Designing a minibinder against hypoxanthine phosphoribosyltransferase

The target was hypoxanthine phosphoribosyltransferase, an enzyme of purine salvage, and the binder was a 67-residue miniprotein. Every structure here was predicted, and each verdict on binding came from judging those modelled interfaces, not from measurement.

Target sequence: MKNDIKTTLVTKEELEQRVKAIGAQITEDYRGKELVLVGVLKGAFMFLGDLARSIEIPLEVDFMAVSSYGHSTVSSGVVKILKDLDLEIEGKDILIVEDIIDTGLTLSYLVNNLKSRGASSVKICTLLDKPERRKVQVEIKYKGFDIPDEFVVGYGIDYAEKYRNYPEVAVLKEETYNK

Starting binder: RMTLDQFFRLVEFKRLVVQFKADTGKTDFTREELEDWFRRNGIDPDRFFRLFRDLGKGDFWFDLFRR

Structure prediction before any mutation:
């Protein structure tokens, strides 16, 4: 697994520190509110777990899974919801939790969708941001790290369903993904 | 509706499946293969498969994390 790694972008220690810092900020910003963390399956699951443990106010968690065709799935208008929210969100403060934002298309769709259901607020928390890939503007309230336009793995992020267990965020060697 | 305890148990299950794939090299596997690996590593499979039953989504969570 290490032999496939070109370079480390974010160490395990940096991840732990940043997740705790974001959790502390969310704790203060949402104190007294009905906070719901909405995880976008699958890649965000590890980050969501660590983030939820770092937030020191009552909260609920829920999930959405949408049919994925890569970064353009939202633009098709024929997105299949594999799992919709189980919670009623009218009047609640929603924080969408993602592992990586690149084009912003999926999240732009989700923000509008959840607002239309009567959420009091809909904000975005992402572990990683690829701002060079952005196609639509999205407001990111909590951001872990900016990363270059590279193939990254680790901390729940995969390539071909591999490397999710790598403890750091790292760039794959070109020969690993150019097969 | 999922409780935080159930959510954290799902997180634990996800981490174990990732470890199973790393240990065995398998990217496609049956429930029985994973349960056998759990038992060999001192892990009670019912800790998680009872959770899936309690969540009421059938095989959704297992299938999601298997891939």
């Amino acid at each position: 697994m290490k032999n496939d790694i070109k370079t480390t972008l974010v160490t395990k220690e940096e991840l732990e520190q940043r997740v705790k810092a974001i959790g502390a900020q969310i704790t203060e910003d949402y104190r007294g509110k009905e906070l719901v963390l909405v995880g976008v399956l699958k890649g965000a699951f590890m980050f969501l777990g660590d983030l939820a443990r770092s937030i020191e106010i009552p909260l609920e968690v829920d999930f959405m899974a949408v049919s994925s065709y890569g970064h353009s799935t939202v633009s098709s208008g024929v997105v299949k919801i594999l799992k919709d929210l189980d919670l009623e969100i009218e009047g609640k403060d929603i924080l969408i939790v993602e592992d990586i934002i690149d084009t912003g298309l999926t999240l732009s769709y989700l923000v509008n969708n959840l607002k239309s259901r009567g959420a009091s607020s809909v904000k975005i928390c992402t572990l990683l941001d690829k701002p060079e890939r952005r196609k639509v503007q999205v407001e990111i309230k909590y951001k872990g790290f900016d990363i270059p336009d590279e193939f990254v793995v680790g901390y729940g992020i995969d390539y071909a369903e591999k490397y999710r267990n790598y403890p750091e965020v790292a760039v794959l060697k070109e020969e690993t993904y150019n097969k | 509706r999922m409780t935080l305890d159930q959510f954290f148990r799902l997180v634990e299950f996800k981490r174990l499946v990732v470890q199973f794939k790393a240990d065995t090299g398998k990217t496609d596997f049956t429930r029985e293969e994973l349960e056998d690996w759990f038992r060999r590593n001192g892990i009670d499979p019912d800790r998680f498969f009872r959770l899936f039953r309690d969540l009421g989504k059938g095989d959704f969570w297992f299938d999601l994390f298997r891939r």

The site combined a target helix bearing F45, M46, L48, G49, A52 and R53 with strand residues V61 and F63 and loop residues L41 and K42. Charged target residues such as D50, E60, K83, D86, E161 and R164 lay around it. The binder met this surface mainly with its first and fourth helices. Each variant was compared with the template, meaning the best design up to that point, initially the starting binder.

The first variant, L4F with L64D, was a poorer predicted binder. In the template, L4 in the binder's first helix rested on target L59, and L64 in its fourth helix lay against target L41 and K42. The variant could not be placed reliably on the target. A bulkier ring or a charge beside a leucine might each have been responsible.

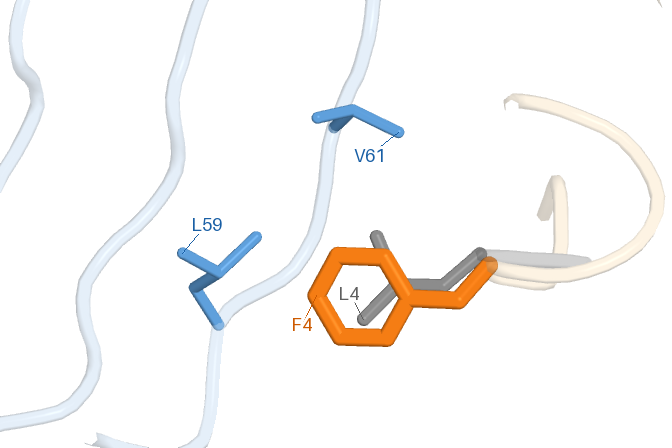
L4F laid onto the template's pose near target L59 and V61, with the old side chain gray, the new one orange and target residues blue. These views use one predicted model apiece and draw its polar contacts as dashes; only those that persist from model to model count as bonds in the text.

R1L with R67T, at the binder's two ends, was computed to be unfavorable. R1 had formed a salt bridge with target E60 and leaned on L87, while R67 had a backbone hydrogen bond to target K42. No dependable pose emerged. Leucine could not have kept the salt bridge, a plausible cost, though the two edits were not separated.

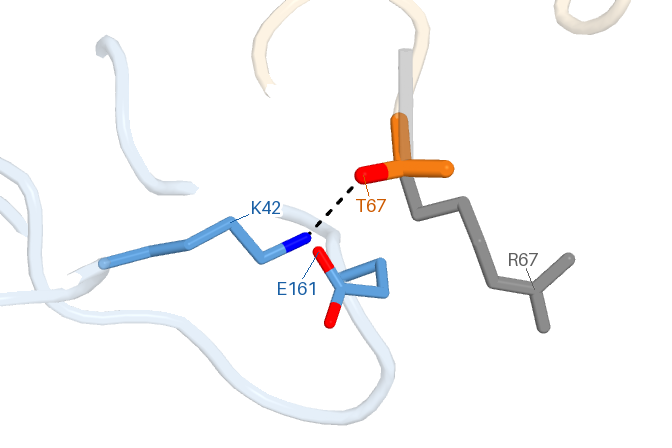
R67T with target K42 and E161.

L10F was expected to hurt. Binder L10, in the first helix, had packed against target F45, and with phenylalanine there the model found no convincing arrangement. Several binder side chains already shared F45, so there may have been little room for another ring at this position.

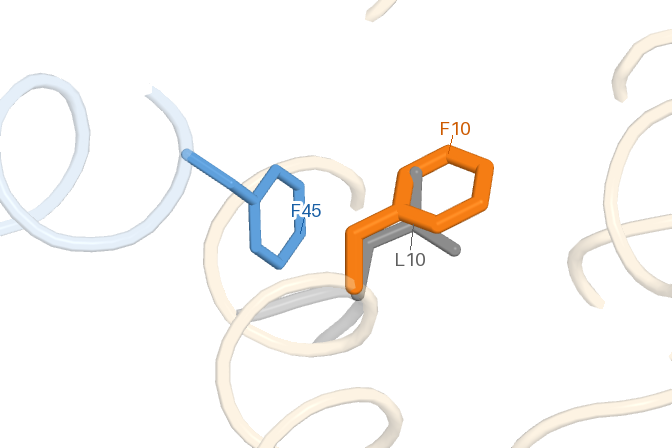
L10F beside target F45.

R15Y made the binder less likely to bind, by the model. This first-helix arginine had done two jobs, lying against target M46 and pairing its charge with D50. Tyrosine could in principle pack but could not form a salt bridge, which may be why the variant's position on the target became uncertain.

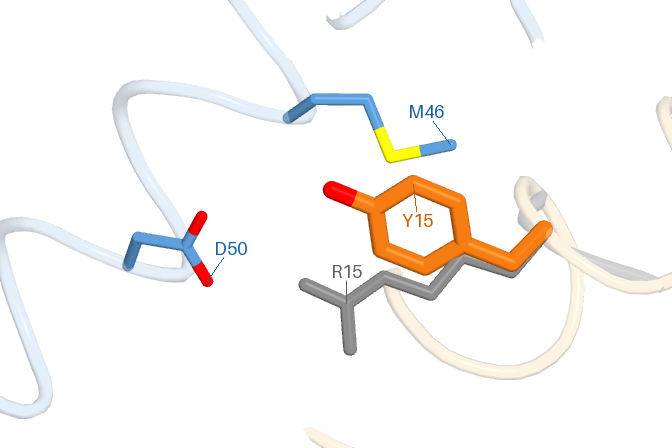
R15Y laid onto the template's pose near target M46 and D50.

Combining F60Y and L64R in the fourth helix gave a poorer predicted binder. F60 had packed on target L41 and K83, and L64 on L41 and K42. There was no trustworthy pose to inspect. Both edits added polarity near target L41, and arginine would also have brought positive charge toward K42, but either could have caused the drop.

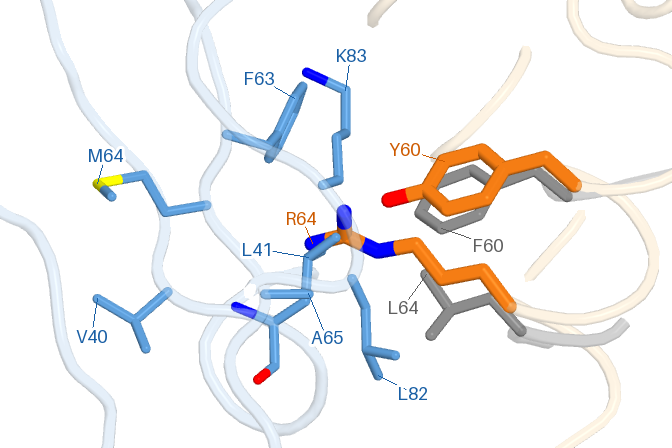
L64R and F60Y laid onto the template's pose among target residues including L41, F63 and K83.

K21D with K57Y left predicted binding about the same, and the template was kept. Binder K21, in the first helix, had only grazed target E161, and the aspartate made no lasting contact. In a binder loop, K57 gave up its salt bridge to target D86, while the tyrosine hydrogen-bonded to D86 and packed against it and K83. In this setting, the new contacts may have roughly replaced the old.

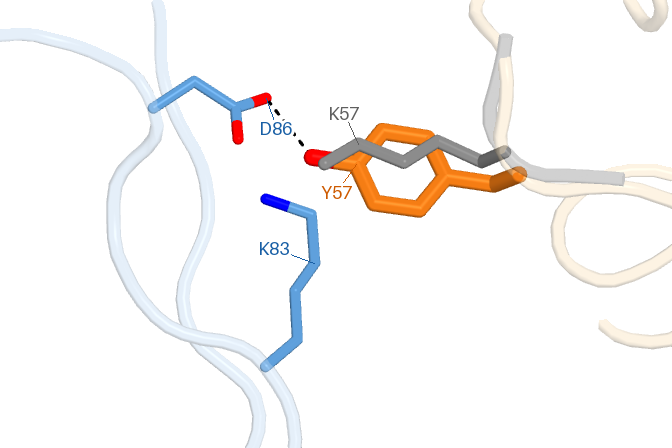
K57Y with target K83 and D86.

W61D was computed to be unfavorable. The tryptophan, in the binder's fourth helix, had rested on target F63, and without it the complex was not modelled with confidence. A small charged side chain was probably a poor substitute for a broad ring against an aromatic surface.

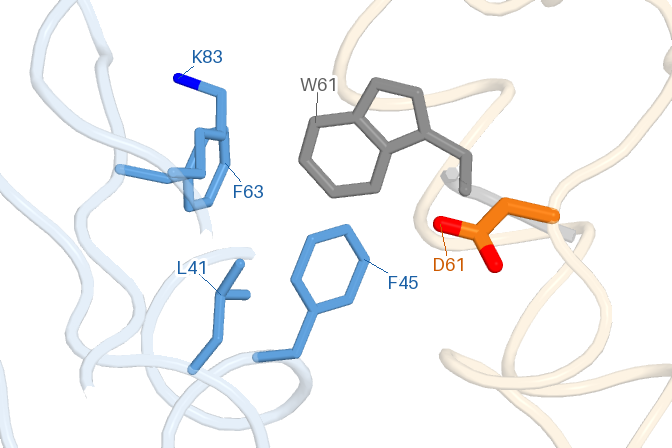
W61D laid onto the template's pose near target L41, F45, F63 and K83.

Next came F8Y, which was expected to hurt. Binder F8, in the first helix, had packed against A52 and R53 on the target helix. The edit added only a hydroxyl, yet no clear pose remained, suggesting that this spot was particular about the shape or polarity of its partner.

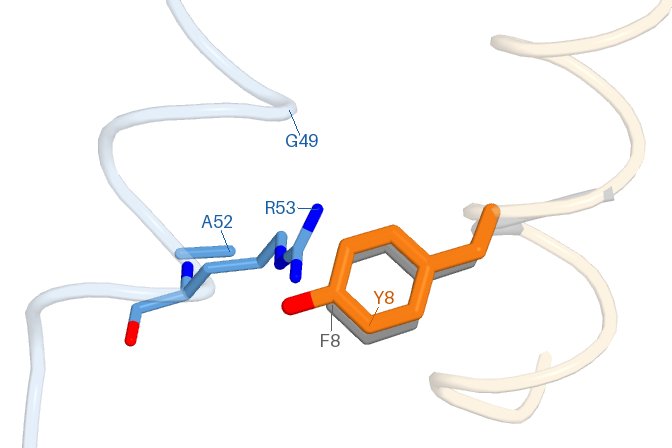
F8Y with target G49, A52 and R53.

F8Q together with K57Y was also less likely to bind, by the model. Glutamine removed the ring that had covered target A52 and R53, and tyrosine removed the charge that had paired with target D86. With no reliable pose, the loss could not be assigned to either edit.

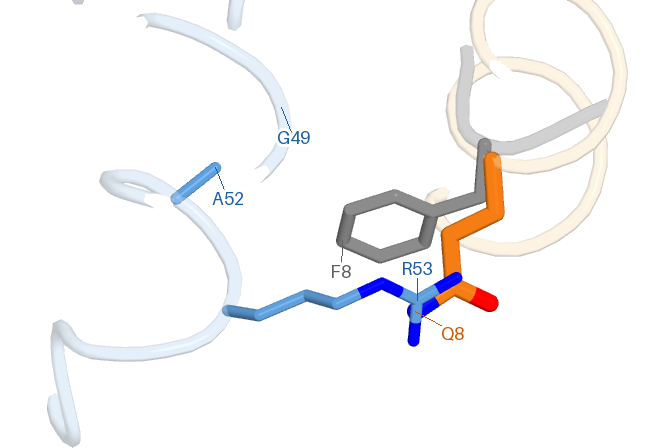
F8Q laid onto the template's pose near target G49, A52 and R53.

F65Y on its own produced a poorer predicted binder. F65, in the loop after the binder's fourth helix, had packed on target F45. The variant had no well-defined placement, and that old contact did not explain why a hydroxyl was costly on this template.

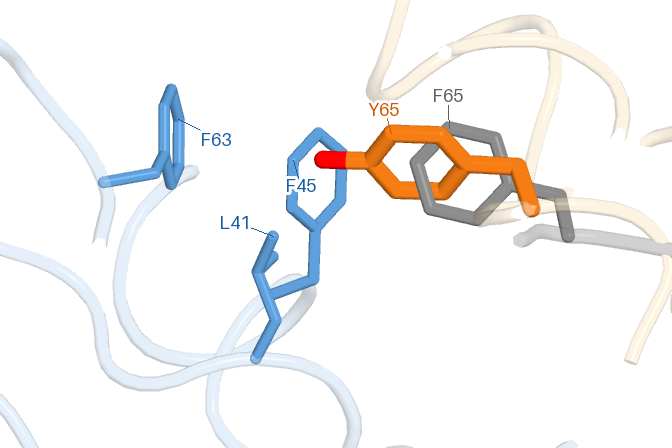
F65Y laid onto the template's pose near target L41, F45 and F63.

K14R with L64V was computed to be favorable, and both edits went into a new template. Binder K14, in the first helix, had packed on target F45 and M46, close to the like charge of R164. Arginine kept the F45 contact and packed on R164 instead of M46, with the like charges still close. The shorter V64 only brushed target L41 and K42, where leucine had packed. Arginine's flat end group may have stacked better, or valine may have eased crowding, and neither was tested alone.

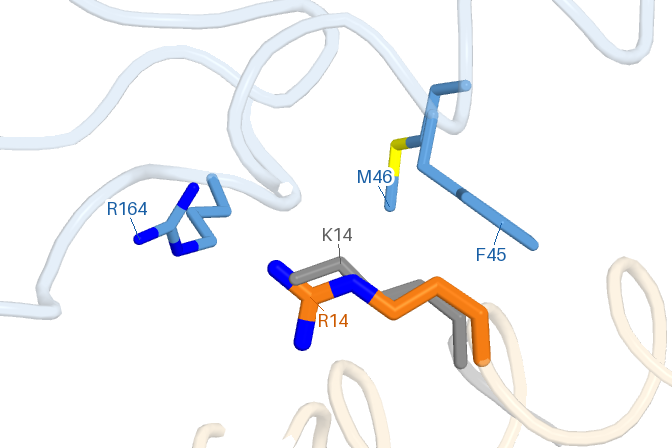
K14R with target F45, M46 and R164.

On this template, F8I was expected to hurt badly. The binder's packing against target A52 and R53 gave way to an uncertain pose. Isoleucine was still hydrophobic, so greasiness alone was apparently insufficient, and the reach and flat face of phenylalanine probably mattered.

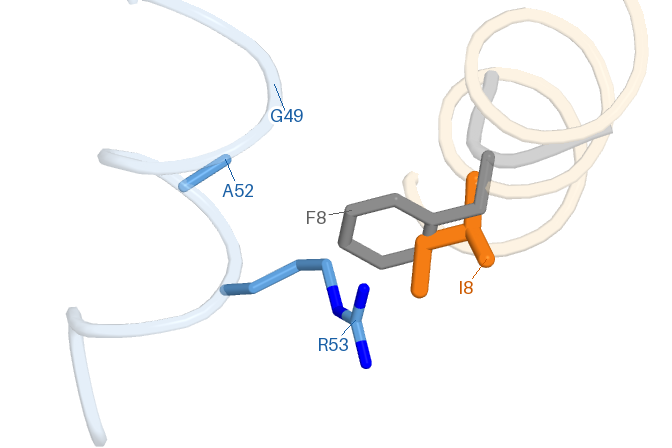
F8I with target G49, A52 and R53.

F8A was a far poorer predicted binder, again without a credible pose. A methyl group could have covered little of target A52 and R53. Taken with the tyrosine, glutamine and isoleucine variants, this pointed to a close fit for phenylalanine itself.

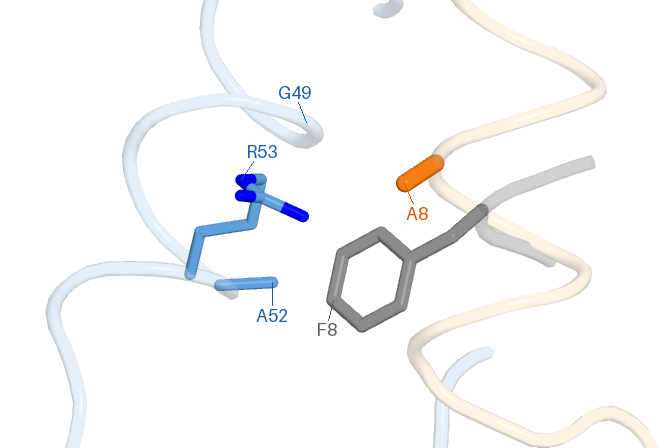
F8A with target G49, A52 and R53.

K57Y alone was computed to be strongly unfavorable. In the current template, binder K57 formed a salt bridge with target D86 while sitting near the like charge of K83. The variant could not be positioned with confidence. Losing the bridge may have mattered, but the same edit had been tolerated alongside K21D on the starting binder, so its cost seemed to depend on the surrounding sequence.

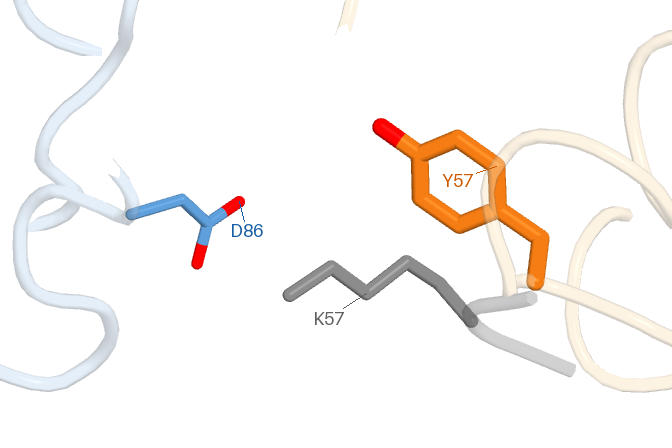
K57Y laid onto the template's pose near target D86.

G58A was more likely to bind, by the model, and was carried forward. Neither glycine nor alanine at this fourth-helix position made steady contact with the target, but other contacts shifted. Binder R15 regained its packing on target M46, and R67 gained a salt bridge to E161 and a backbone hydrogen bond to R164. Binder F7 lost contact with target F45, and K57 was no longer close to K83 or paired with D86. Alanine favors helices more than glycine does, so a steadier binder helix was one possible explanation.

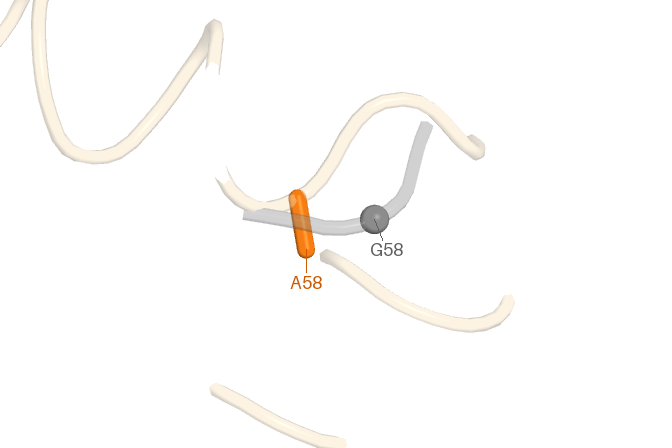
G58A, with no target residue close enough to be drawn.

R14F with F65Y was a far better predicted binder and became the template. Binder position 14 lost its positive charge beside target R164, and the new ring packed on F45 and F63. Binder Y65 kept the F45 contact, added packing on K42 and R164, and hydrogen-bonded to the backbone of target K42.

Elsewhere, binder L10 reached target F63, K57 recovered its bridge to D86, and V64 gained a backbone hydrogen bond to K42. Binder M2 lost target F63, W61 lost L41, and R67 lost its bridge to E161. Aromatic packing and relief of repulsion plausibly helped. Since F65Y alone had been computed to hurt the starting binder, the gain could be credited only to the pair on this template.

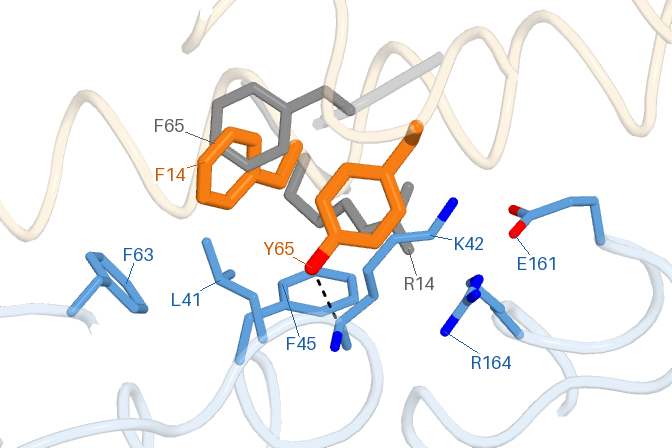
R14F and F65Y among target residues including K42, F45, F63 and R164.

R15Y with F62W was expected to hurt severely. Binder R15 had again been packing on target M46 and bridging to D50, whereas F62, in the fourth helix, had no persistent target contact. No reliable pose was found. The result agreed with R15Y alone, although the larger tryptophan could also have disturbed the binder.

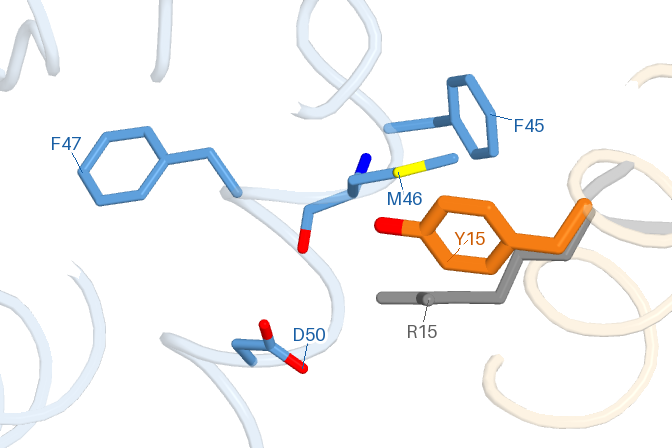
R15Y laid onto the template's pose near target F45, M46, F47 and D50.

V18E with K57Y was much less likely to bind, by the model. Binder V18, in the first helix, had packed on target R164 and N165. Glutamate packed on R164 and formed a salt bridge with it, but no longer packed on N165 and sat near the like charge of E161. Y57 traded the salt bridge to target D86 for a hydrogen bond and packing on K83 and D86.

Binder M2 and F7 picked up target F63 and A52 respectively, and K21 hydrogen-bonded to the backbone of E161. Meanwhile binder F14 lost target F63, R15 lost M46, and V64 lost L41. The new contacts apparently failed to offset repulsion and lost packing, though the blame could not be divided between the edits.

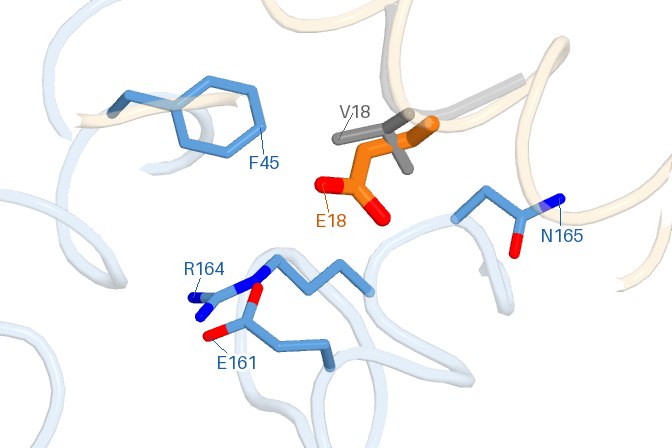
V18E with target F45, E161, R164 and N165.

The best design overall was the template made by R14F and F65Y. It differed from the start by K14F, G58A, L64V and F65Y, and was a far better predicted binder with a confidently modelled interface.

Final binder: RMTLDQFFRLVEFFRLVVQFKADTGKTDFTREELEDWFRRNGIDPDRFFRLFRDLGKADFWFDVYRR

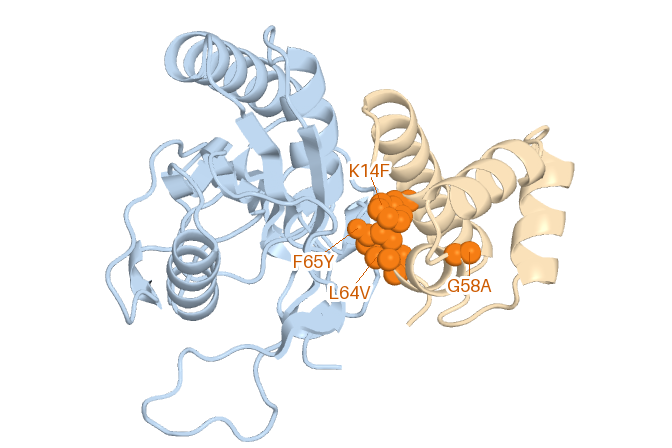
The final complex, with the target pale blue, the binder pale orange and the side chains that differ from the start as orange spheres.

For this target, the predictions favored an aromatic-rich binder face. Phenylalanine at binder position 8, against target A52 and R53, had the clearest support, since every variant replacing it fared worse. W61 on target F63 also appeared important. F14 and Y65 around target F45 were favored as a pair, on a template carrying A58 and V64. Binder L4, F7, L10, V18 and F60 completed the hydrophobic surface, although F7 was never varied and L4, V18 and F60 were changed only alongside other edits.

Around that surface, the predictions favored keeping binder R15 for target M46 and D50, generally K57 for D86, and more tentatively R1 for E60. They argued against extra bulk at binder position 10, aspartate at 61 and, on the evidence of paired edits only, charged side chains at 64 or glutamate at 18.